A binder for this site on an Actinomycetes ester cyclase faced two kinds of chemistry at once. Aromatic and aliphatic side chains lay exposed on a set of strands, while charged residues lined the strands and loops around them. Covering such a surface means shielding the greasy parts from water without burying a charge that has no partner.

The target sequence was: MGDPGGPKHGIPAALEFYRQLCKDFRAEKEERTHTYYSEDAVTIENAMTGTVPNSFMGLPGNGRRISFRILHVFEFRDGRISRENVWLDGASIVAQLTAPAQAG

The starting binder, a 123-residue nanobody, was: QVQLVESGGGLAKPGGSLRLSCVATGTFSAMILAGWYRQAPGKDRELVAEIIIETSPFYADSVKGRFTISRDDAKNAVYLQMSDLKSEDTAVYYCNILFQIRVGGRLRLRKYWGQGTRVTVSS

Computed backbone of the complex, before any changes:
Amino acid sequence: MGDPGGPKHGIPAALEFYRQLCKDFRAEKEERTHTYYSEDAVTIENAMTGTVPNSFMGLPGNGRRISFRILHVFEFRDGRISRENVWLDGASIVAQLTAPAQAG
Amino acid sequence: QVQLVESGGGLAKPGGSLRLSCVATGTFSAMILAGWYRQAPGKDRELVAEIIIETSPFYADSVKGRFTISRDDAKNAVYLQMSDLKSEDTAVYYCNILFQIRVGGRLRLRKYWGQGTRVTVSS
């Protein structure tokens, strides 16, 4: 599994978001599920599956495997990314990380 | 006013390599998003690899580690280096590029497809 998608160069908040995500979440599978085009923006939805070895969003992971959607909206000016917004399916992540563990 | 010309397809043996090229001609400000799709007989077209300007590439799981997408903005070209080819890679491969084009003083996104180039992998 390589690095998650997103800009290598661009909006500082987005770069910090990706840094923290890569630290907290060990991605195993990334599926490009939707791409939407508008006159001046591209919206991309990926389905992510992987593990949380330590913590994610302040919640203990304990190696749990979770799946969630991530949404990217890119805007462009002069052939460069001018704005990037990223959203996670936070309610689903919290539900999965706080669900009771089942004894084998 | 933009045209995409694909080349590099053909016959390969399993384990072999091919390099697909997609060259854009016409008037545009930038190539924003470039991708390769493929369609095998009787199947839906599927995304193989995609690169958004200023980002790292995305690959379908079935080709990760074997295929590499790249772009050369000076040549207005997008490439797909295919290595360790398998029979399941047999398909028509299509280039798809989203351009930023100036229309009446504003920049707009416009999507174009190439005509396709056939790749056949057989022993």

Every structure here was predicted and every binding outcome inferred from those predictions, with nothing measured. Numbering runs sequentially along each chain and follows no antibody scheme.

At the start, the binder's three variable loops converged on target F76, through I32 in CDR1, I52 and I53 in CDR2, and L109 in CDR3. Around them, binder E50 and E54 formed salt bridges with target R32 and R80, respectively, and binder R108 and R110 paired with target E39. Each step mutated the best design so far.

As a variant of the starting design, F58->Y with L109->W was predicted to be a far weaker binder. In CDR2, F58 had rested against target E30 and R32, while L109 had fitted against target E39, D40, A41 and F76. The variant could not be placed reliably on the target. Tryptophan may have been too bulky, but this step did not separate the mutations.

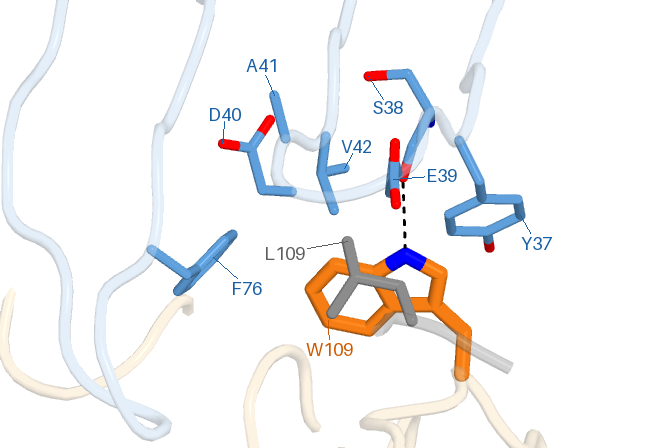
L109->W is shown with the old side chain gray, the new one orange, and target residues, including E39, A41 and F76, blue. Here and below, any dashes link polar atoms that lie close in one sampled model; some don't hold up in repeat predictions, and the text doesn't count them.

In step 2, the computed verdict on I53->Y was greatly reduced binding. The isoleucine had touched target F76, and with tyrosine no dependable complex emerged. A long, hydroxyl-tipped ring probably fitted poorly where a compact hydrocarbon had sat.

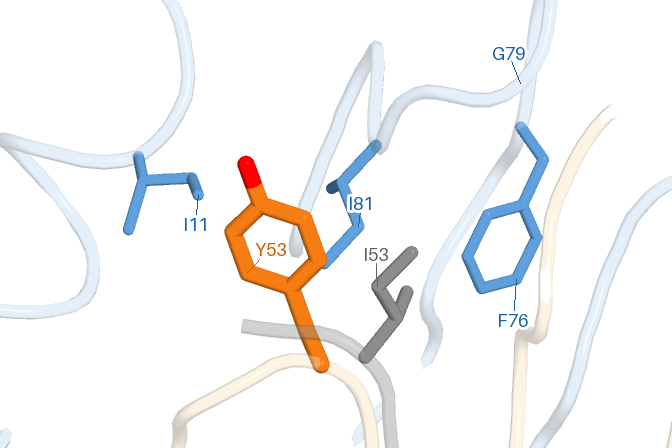
I53->Y is shown beside target I11, F76, G79 and I81.

What E54->P with F58->H did to predicted binding in step 3 was weaken it sharply, leaving no trustworthy arrangement. Besides pairing with target R80, binder E54 had hydrogen-bonded to the backbones of target K8 and I81. Proline has neither a carboxylate nor a backbone NH, though histidine could also have disturbed the packing against target E30 and R32.

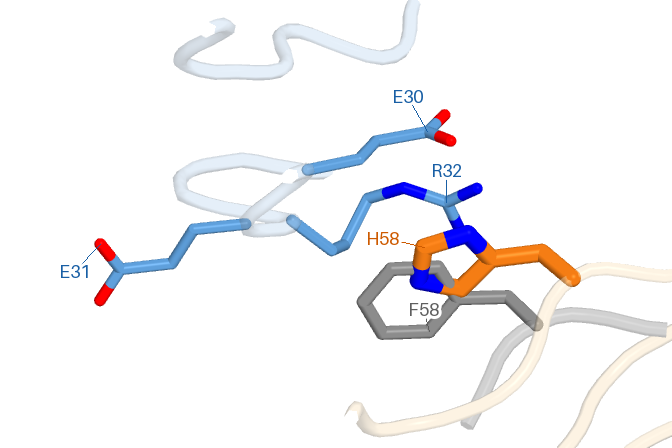
F58->H is shown beside target E30, E31 and R32.

For step 4's variant, I32->K with L98->I, binding was expected to be far weaker than the starting design's. Binder I32 had lain against target F76 and G79, and L98, in CDR3, against target Y37. No reliable new contacts could be read. One plausible cost was putting lysine's charge on a nonpolar surface.

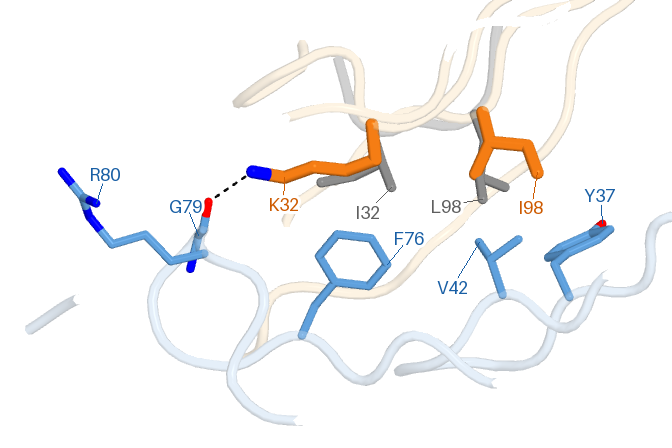
I32->K and L98->I appear with target Y37, V42, F76 and G79.

The I53->S, F58->Y variant of step 5 was modelled as a weaker binder than the start. Y58 gained a hydrogen bond to the backbone of target R32, but S53 only grazed target F76. Neighbouring binder E54 also lost its packing against target R80 and its bond to target I81, so the losses seemed to outweigh the gain.

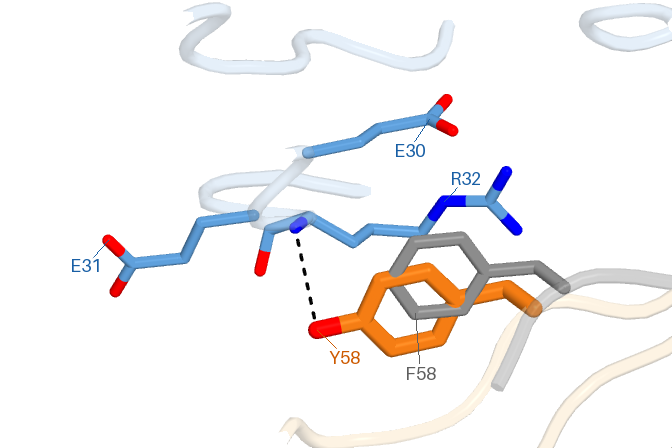
F58->Y appears with target E30, E31 and R32.

Tried alone in step 6, L98->I gave a stronger predicted binder and became the best design so far. Both isomers leaned on target Y37, but binder E50 now touched and hydrogen-bonded to target T35. Branching closer to the backbone may have adjusted how the surfaces met. The result also pointed to lysine as the likely problem in step 4.

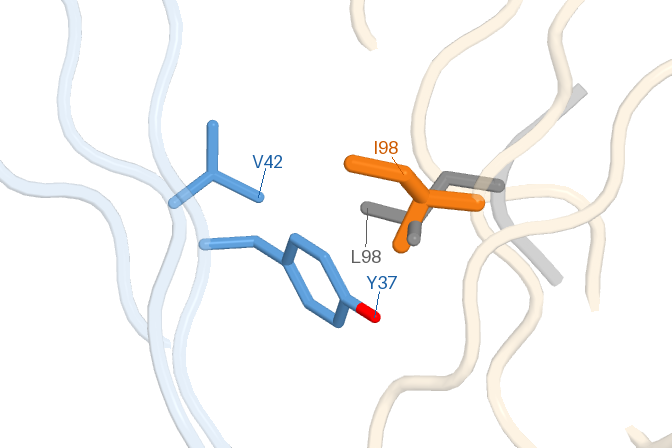
L98->I is shown beside target Y37 and V42.

In step 7, the verdict on I32->R with R110->K was a large drop in predicted binding, with no credible placement on the target. I32 had covered target F76, and R110 had paired with target E39. A second poor result with a positive charge at binder position 32 suggested that it needed a nonpolar residue, although neither charge had been tested alone.

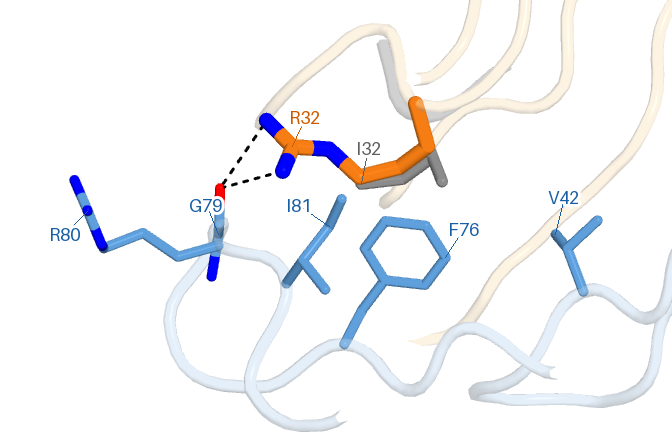
I32->R appears with target V42, F76 and G79.

What I52->L did in step 8 was leave modelled binding about as it was, so isoleucine stayed. Leucine kept contact with target F74 and F76 but not target I44, and binder E50 stopped packing against target T35. Covering the rings with a similarly sized hydrocarbon was apparently enough.

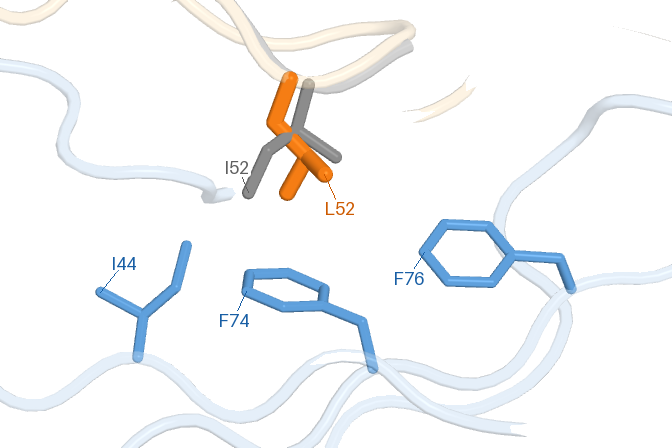
I52->L is shown beside target I44, F74 and F76.

For I53->S alone, in step 9, expected binding was weaker than that of the best design so far. Serine only brushed target F76, and binder E54 again lost its packing with target R80 and its bond to the target I81 backbone. This suggested that I53 both covered the ring and held its neighbour in position.

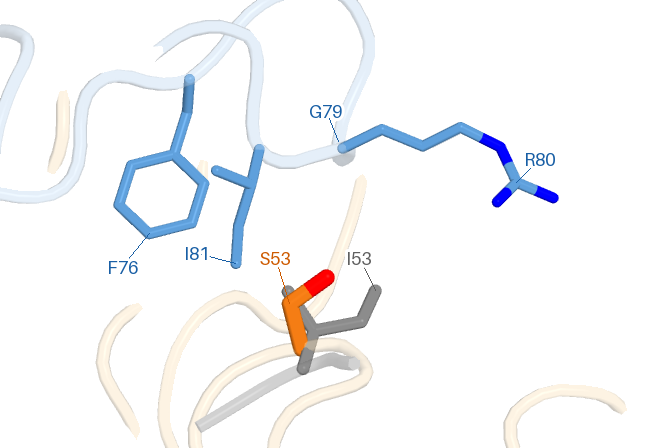
I53->S appears with target F76, G79, R80 and I81.

The E54->A, L109->W variant of step 10 was a far weaker predicted binder and had no well-defined complex. Alanine removed the side chain that had reached target R80 and I81, while tryptophan again added bulk near target A41 and F76. Either could have been responsible.

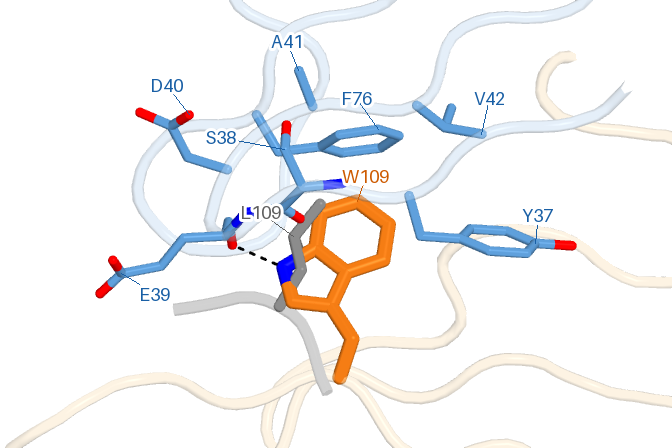
L109->W is shown beside target E39, D40, A41 and F76.

As a single mutation in step 11, L109->Y also produced a much weaker binder in the prediction, with no reliable fit. Leucine had combined its packing with a backbone hydrogen bond to target E39. Together with the tryptophan variants, this implied little room for a large ring between that target loop and F76.

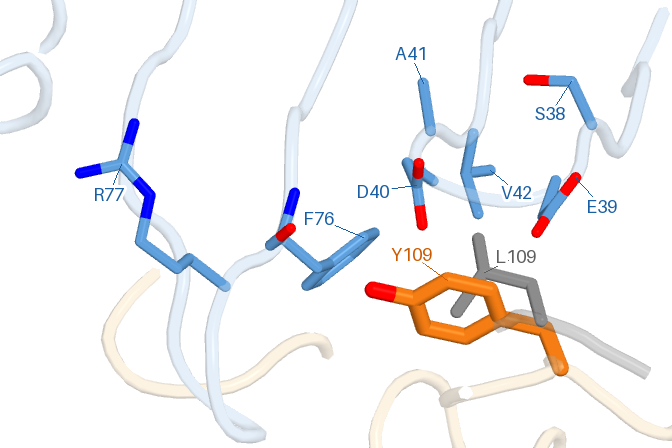
L109->Y appears with target E39, D40, A41 and F76.

The computed verdict on step 12, F58->W with R110->K, was essentially unchanged binding, and neither was kept. W58 preserved the packing along target E30, E31 and R32 and hydrogen-bonded to the E30 backbone. K110 lost the salt bridge to target E39. The effects may have cancelled, or both may have been small.

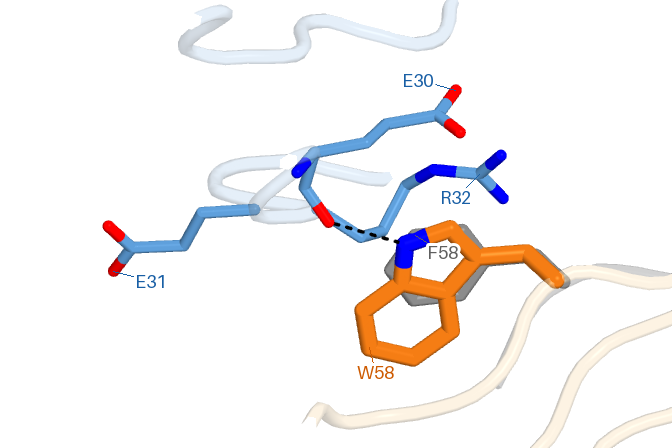
F58->W is shown beside target E30, E31 and R32.

What I52->Y with R108->Q did in step 13 was greatly weaken predicted binding and leave the binder's position uncertain. I52 had nestled among target I44, F74 and F76, where tyrosine might have been crowded. Glutamine also removed the charge with which R108 had by then paired with target D40, so the cause remained open.

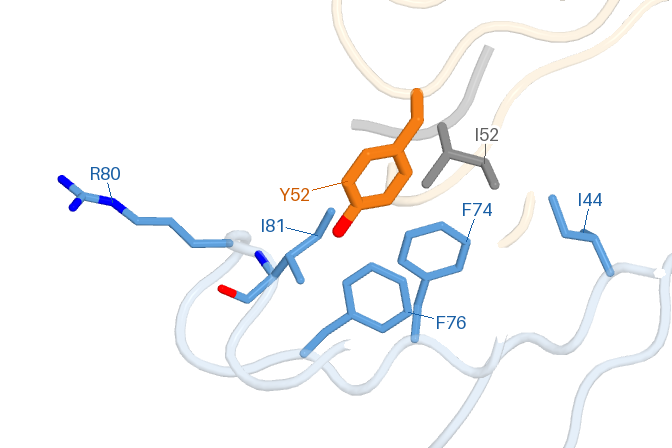
I52->Y is laid onto the earlier design's pose, beside target I44, F74 and F76.

For F58->Y with R110->E, in step 14, binding was expected to be on par with the best design so far, which stayed in place. Y58 again bonded to the target R32 backbone. Binder positions 110 and 108 lost their salt bridges to target E39 and D40, but binder R106 picked up E39. That spare arginine may have cushioned the charge reversal.

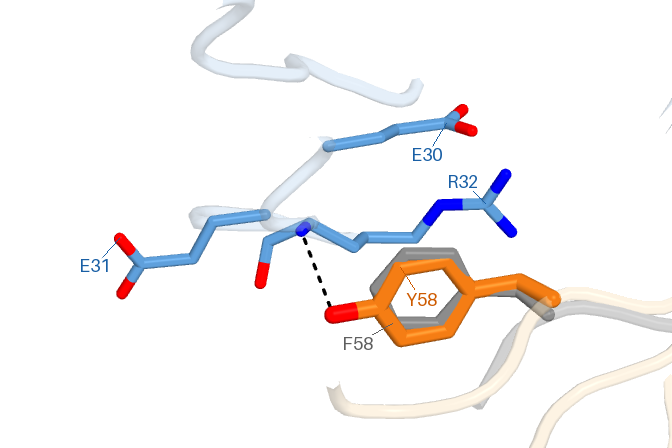
F58->Y appears with target E30, E31 and R32.

The T55->R, L107->Q variant of step 15 was a stronger predicted binder, and both mutations were carried forward. In CDR2, T55 had touched target F74, whereas arginine lay along target I81 and formed a salt bridge with target E84. In CDR3, L107 had hardly reached the acidic loops, whereas glutamine hydrogen-bonded to the side chain and backbone of target D78. Together these polar pairings apparently outweighed lost contacts with target T35 and I44.

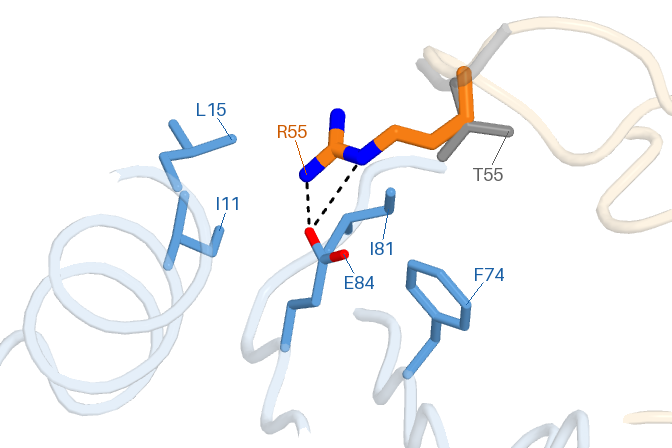
T55->R is shown beside target F74, I81 and E84.

As a variant of that design, S29->I with E50->D in step 16 was modelled as stronger still and became the best design so far. In CDR1, S29 had made no consistent contact, but isoleucine rested against target D78. The shorter D50 kept the salt bridge to target R32, and binder E54 gained packing against target I81. The added contact may have helped, though neither mutation could be credited alone.

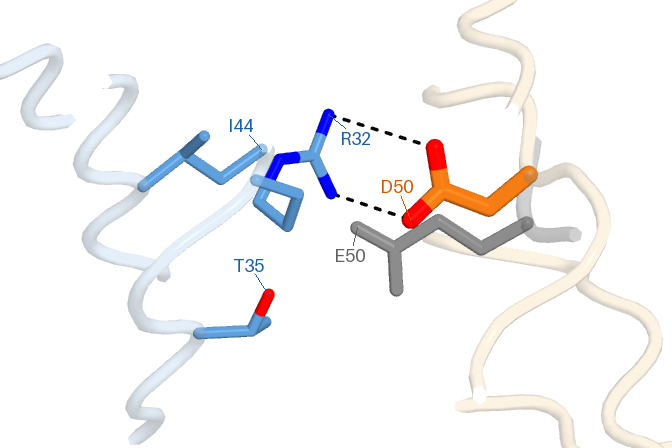
E50->D appears with target R32, T35 and I44.

In step 17, the predicted verdict on I32->W with R55->F was greatly reduced binding. W32 reached beyond target F76 to V42 and F74, but binder I52 and I53 both lost their hold on F76. F55 touched target G6, P7, F74 and I81 while giving up the salt bridge to target E84. The new aromatic contacts seemed a poor exchange for those lost.

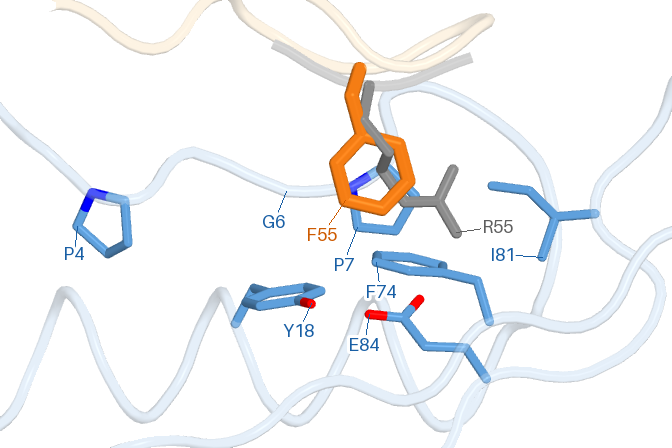
R55->F is shown beside target G6, P7, F74, I81 and E84.

What A30->L with K111->Y did to computed binding in step 18 was weaken it severely. Position 30 in CDR1 still met target G79, and position 111 in CDR3 still met target Y37. Elsewhere, binder I53 and R55 gained packing, while binder I29, E54 and R108 lost interactions with target D78, R80 and D40, respectively. These shifts did not clearly explain so large a drop.

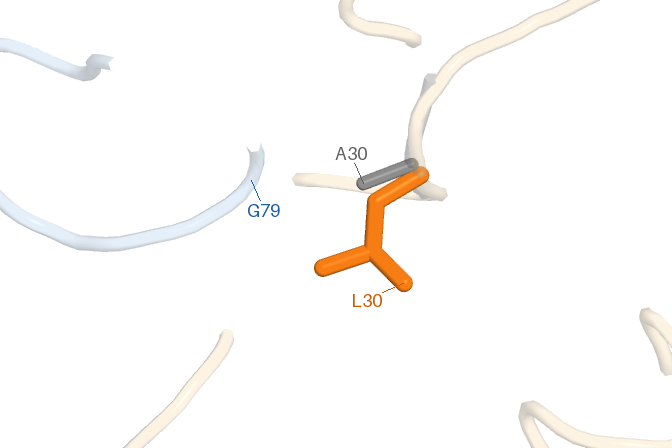
A30->L appears with target G79.

For L109->G, in step 19, binding was expected to be weaker than that of the best design so far. Glycine kept the backbone hydrogen bond to target E39 but lost all of leucine's packing, and binder R108 lost its salt bridge to target D40. The backbone bond alone seemed unable to replace a fitted side chain.

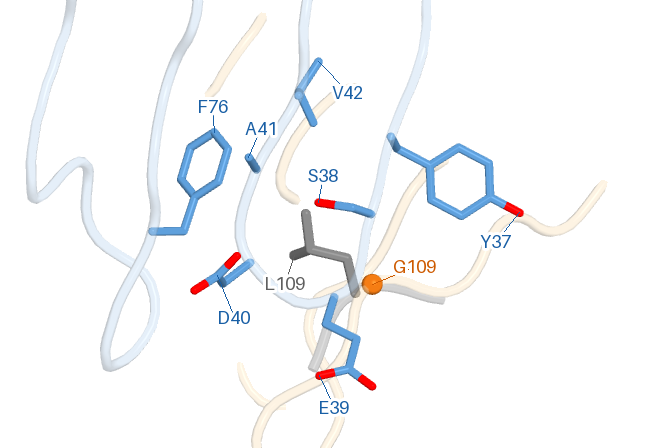
L109->G is shown beside target E39, D40, A41 and F76.

The best design overall came from step 16 and carried S29->I, E50->D, T55->R, L98->I and L107->Q. It was predicted to bind far better than the start, with a confidently modelled interface.

Its sequence was: QVQLVESGGGLAKPGGSLRLSCVATGTFIAMILAGWYRQAPGKDRELVADIIIERSPFYADSVKGRFTISRDDAKNAVYLQMSDLKSEDTAVYYCNIIFQIRVGGRQRLRKYWGQGTRVTVSS

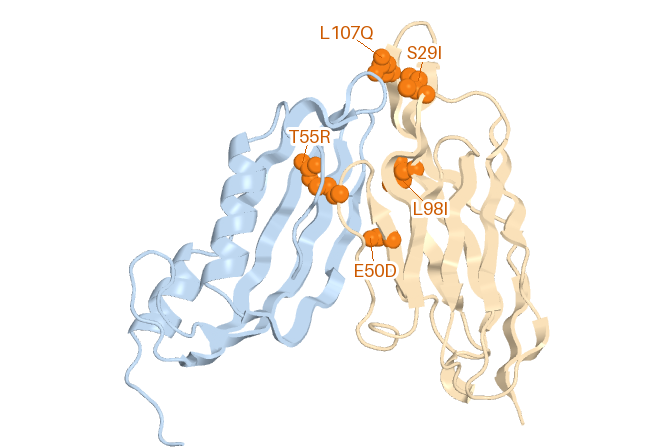
The whole final complex is shown with the target pale blue, the binder pale orange, and side chains that differ from the start as orange spheres.

The predictions favored medium-sized aliphatic side chains at binder positions 32, 52, 53 and 109, gathered around target F76, and isoleucine at 98 against target Y37. Around that core, the favored design placed acids at binder 50 and 54 opposite target R32 and R80, and arginine at 55 opposite target E84. It met target D78 with glutamine at 107 and isoleucine at 29, although the mutations at this rim were tested only in pairs. Binder position 58 appeared to accept tyrosine or tryptophan, and the salt bridge from 110 seemed replaceable. The predictions disfavored both large rings and very small residues at binder 53 and 109. On the less direct evidence of paired mutations, they also argued against charge or bulk at 32, a ring at 52, removing the acid at 54, and combining leucine at 30 with tyrosine at 111.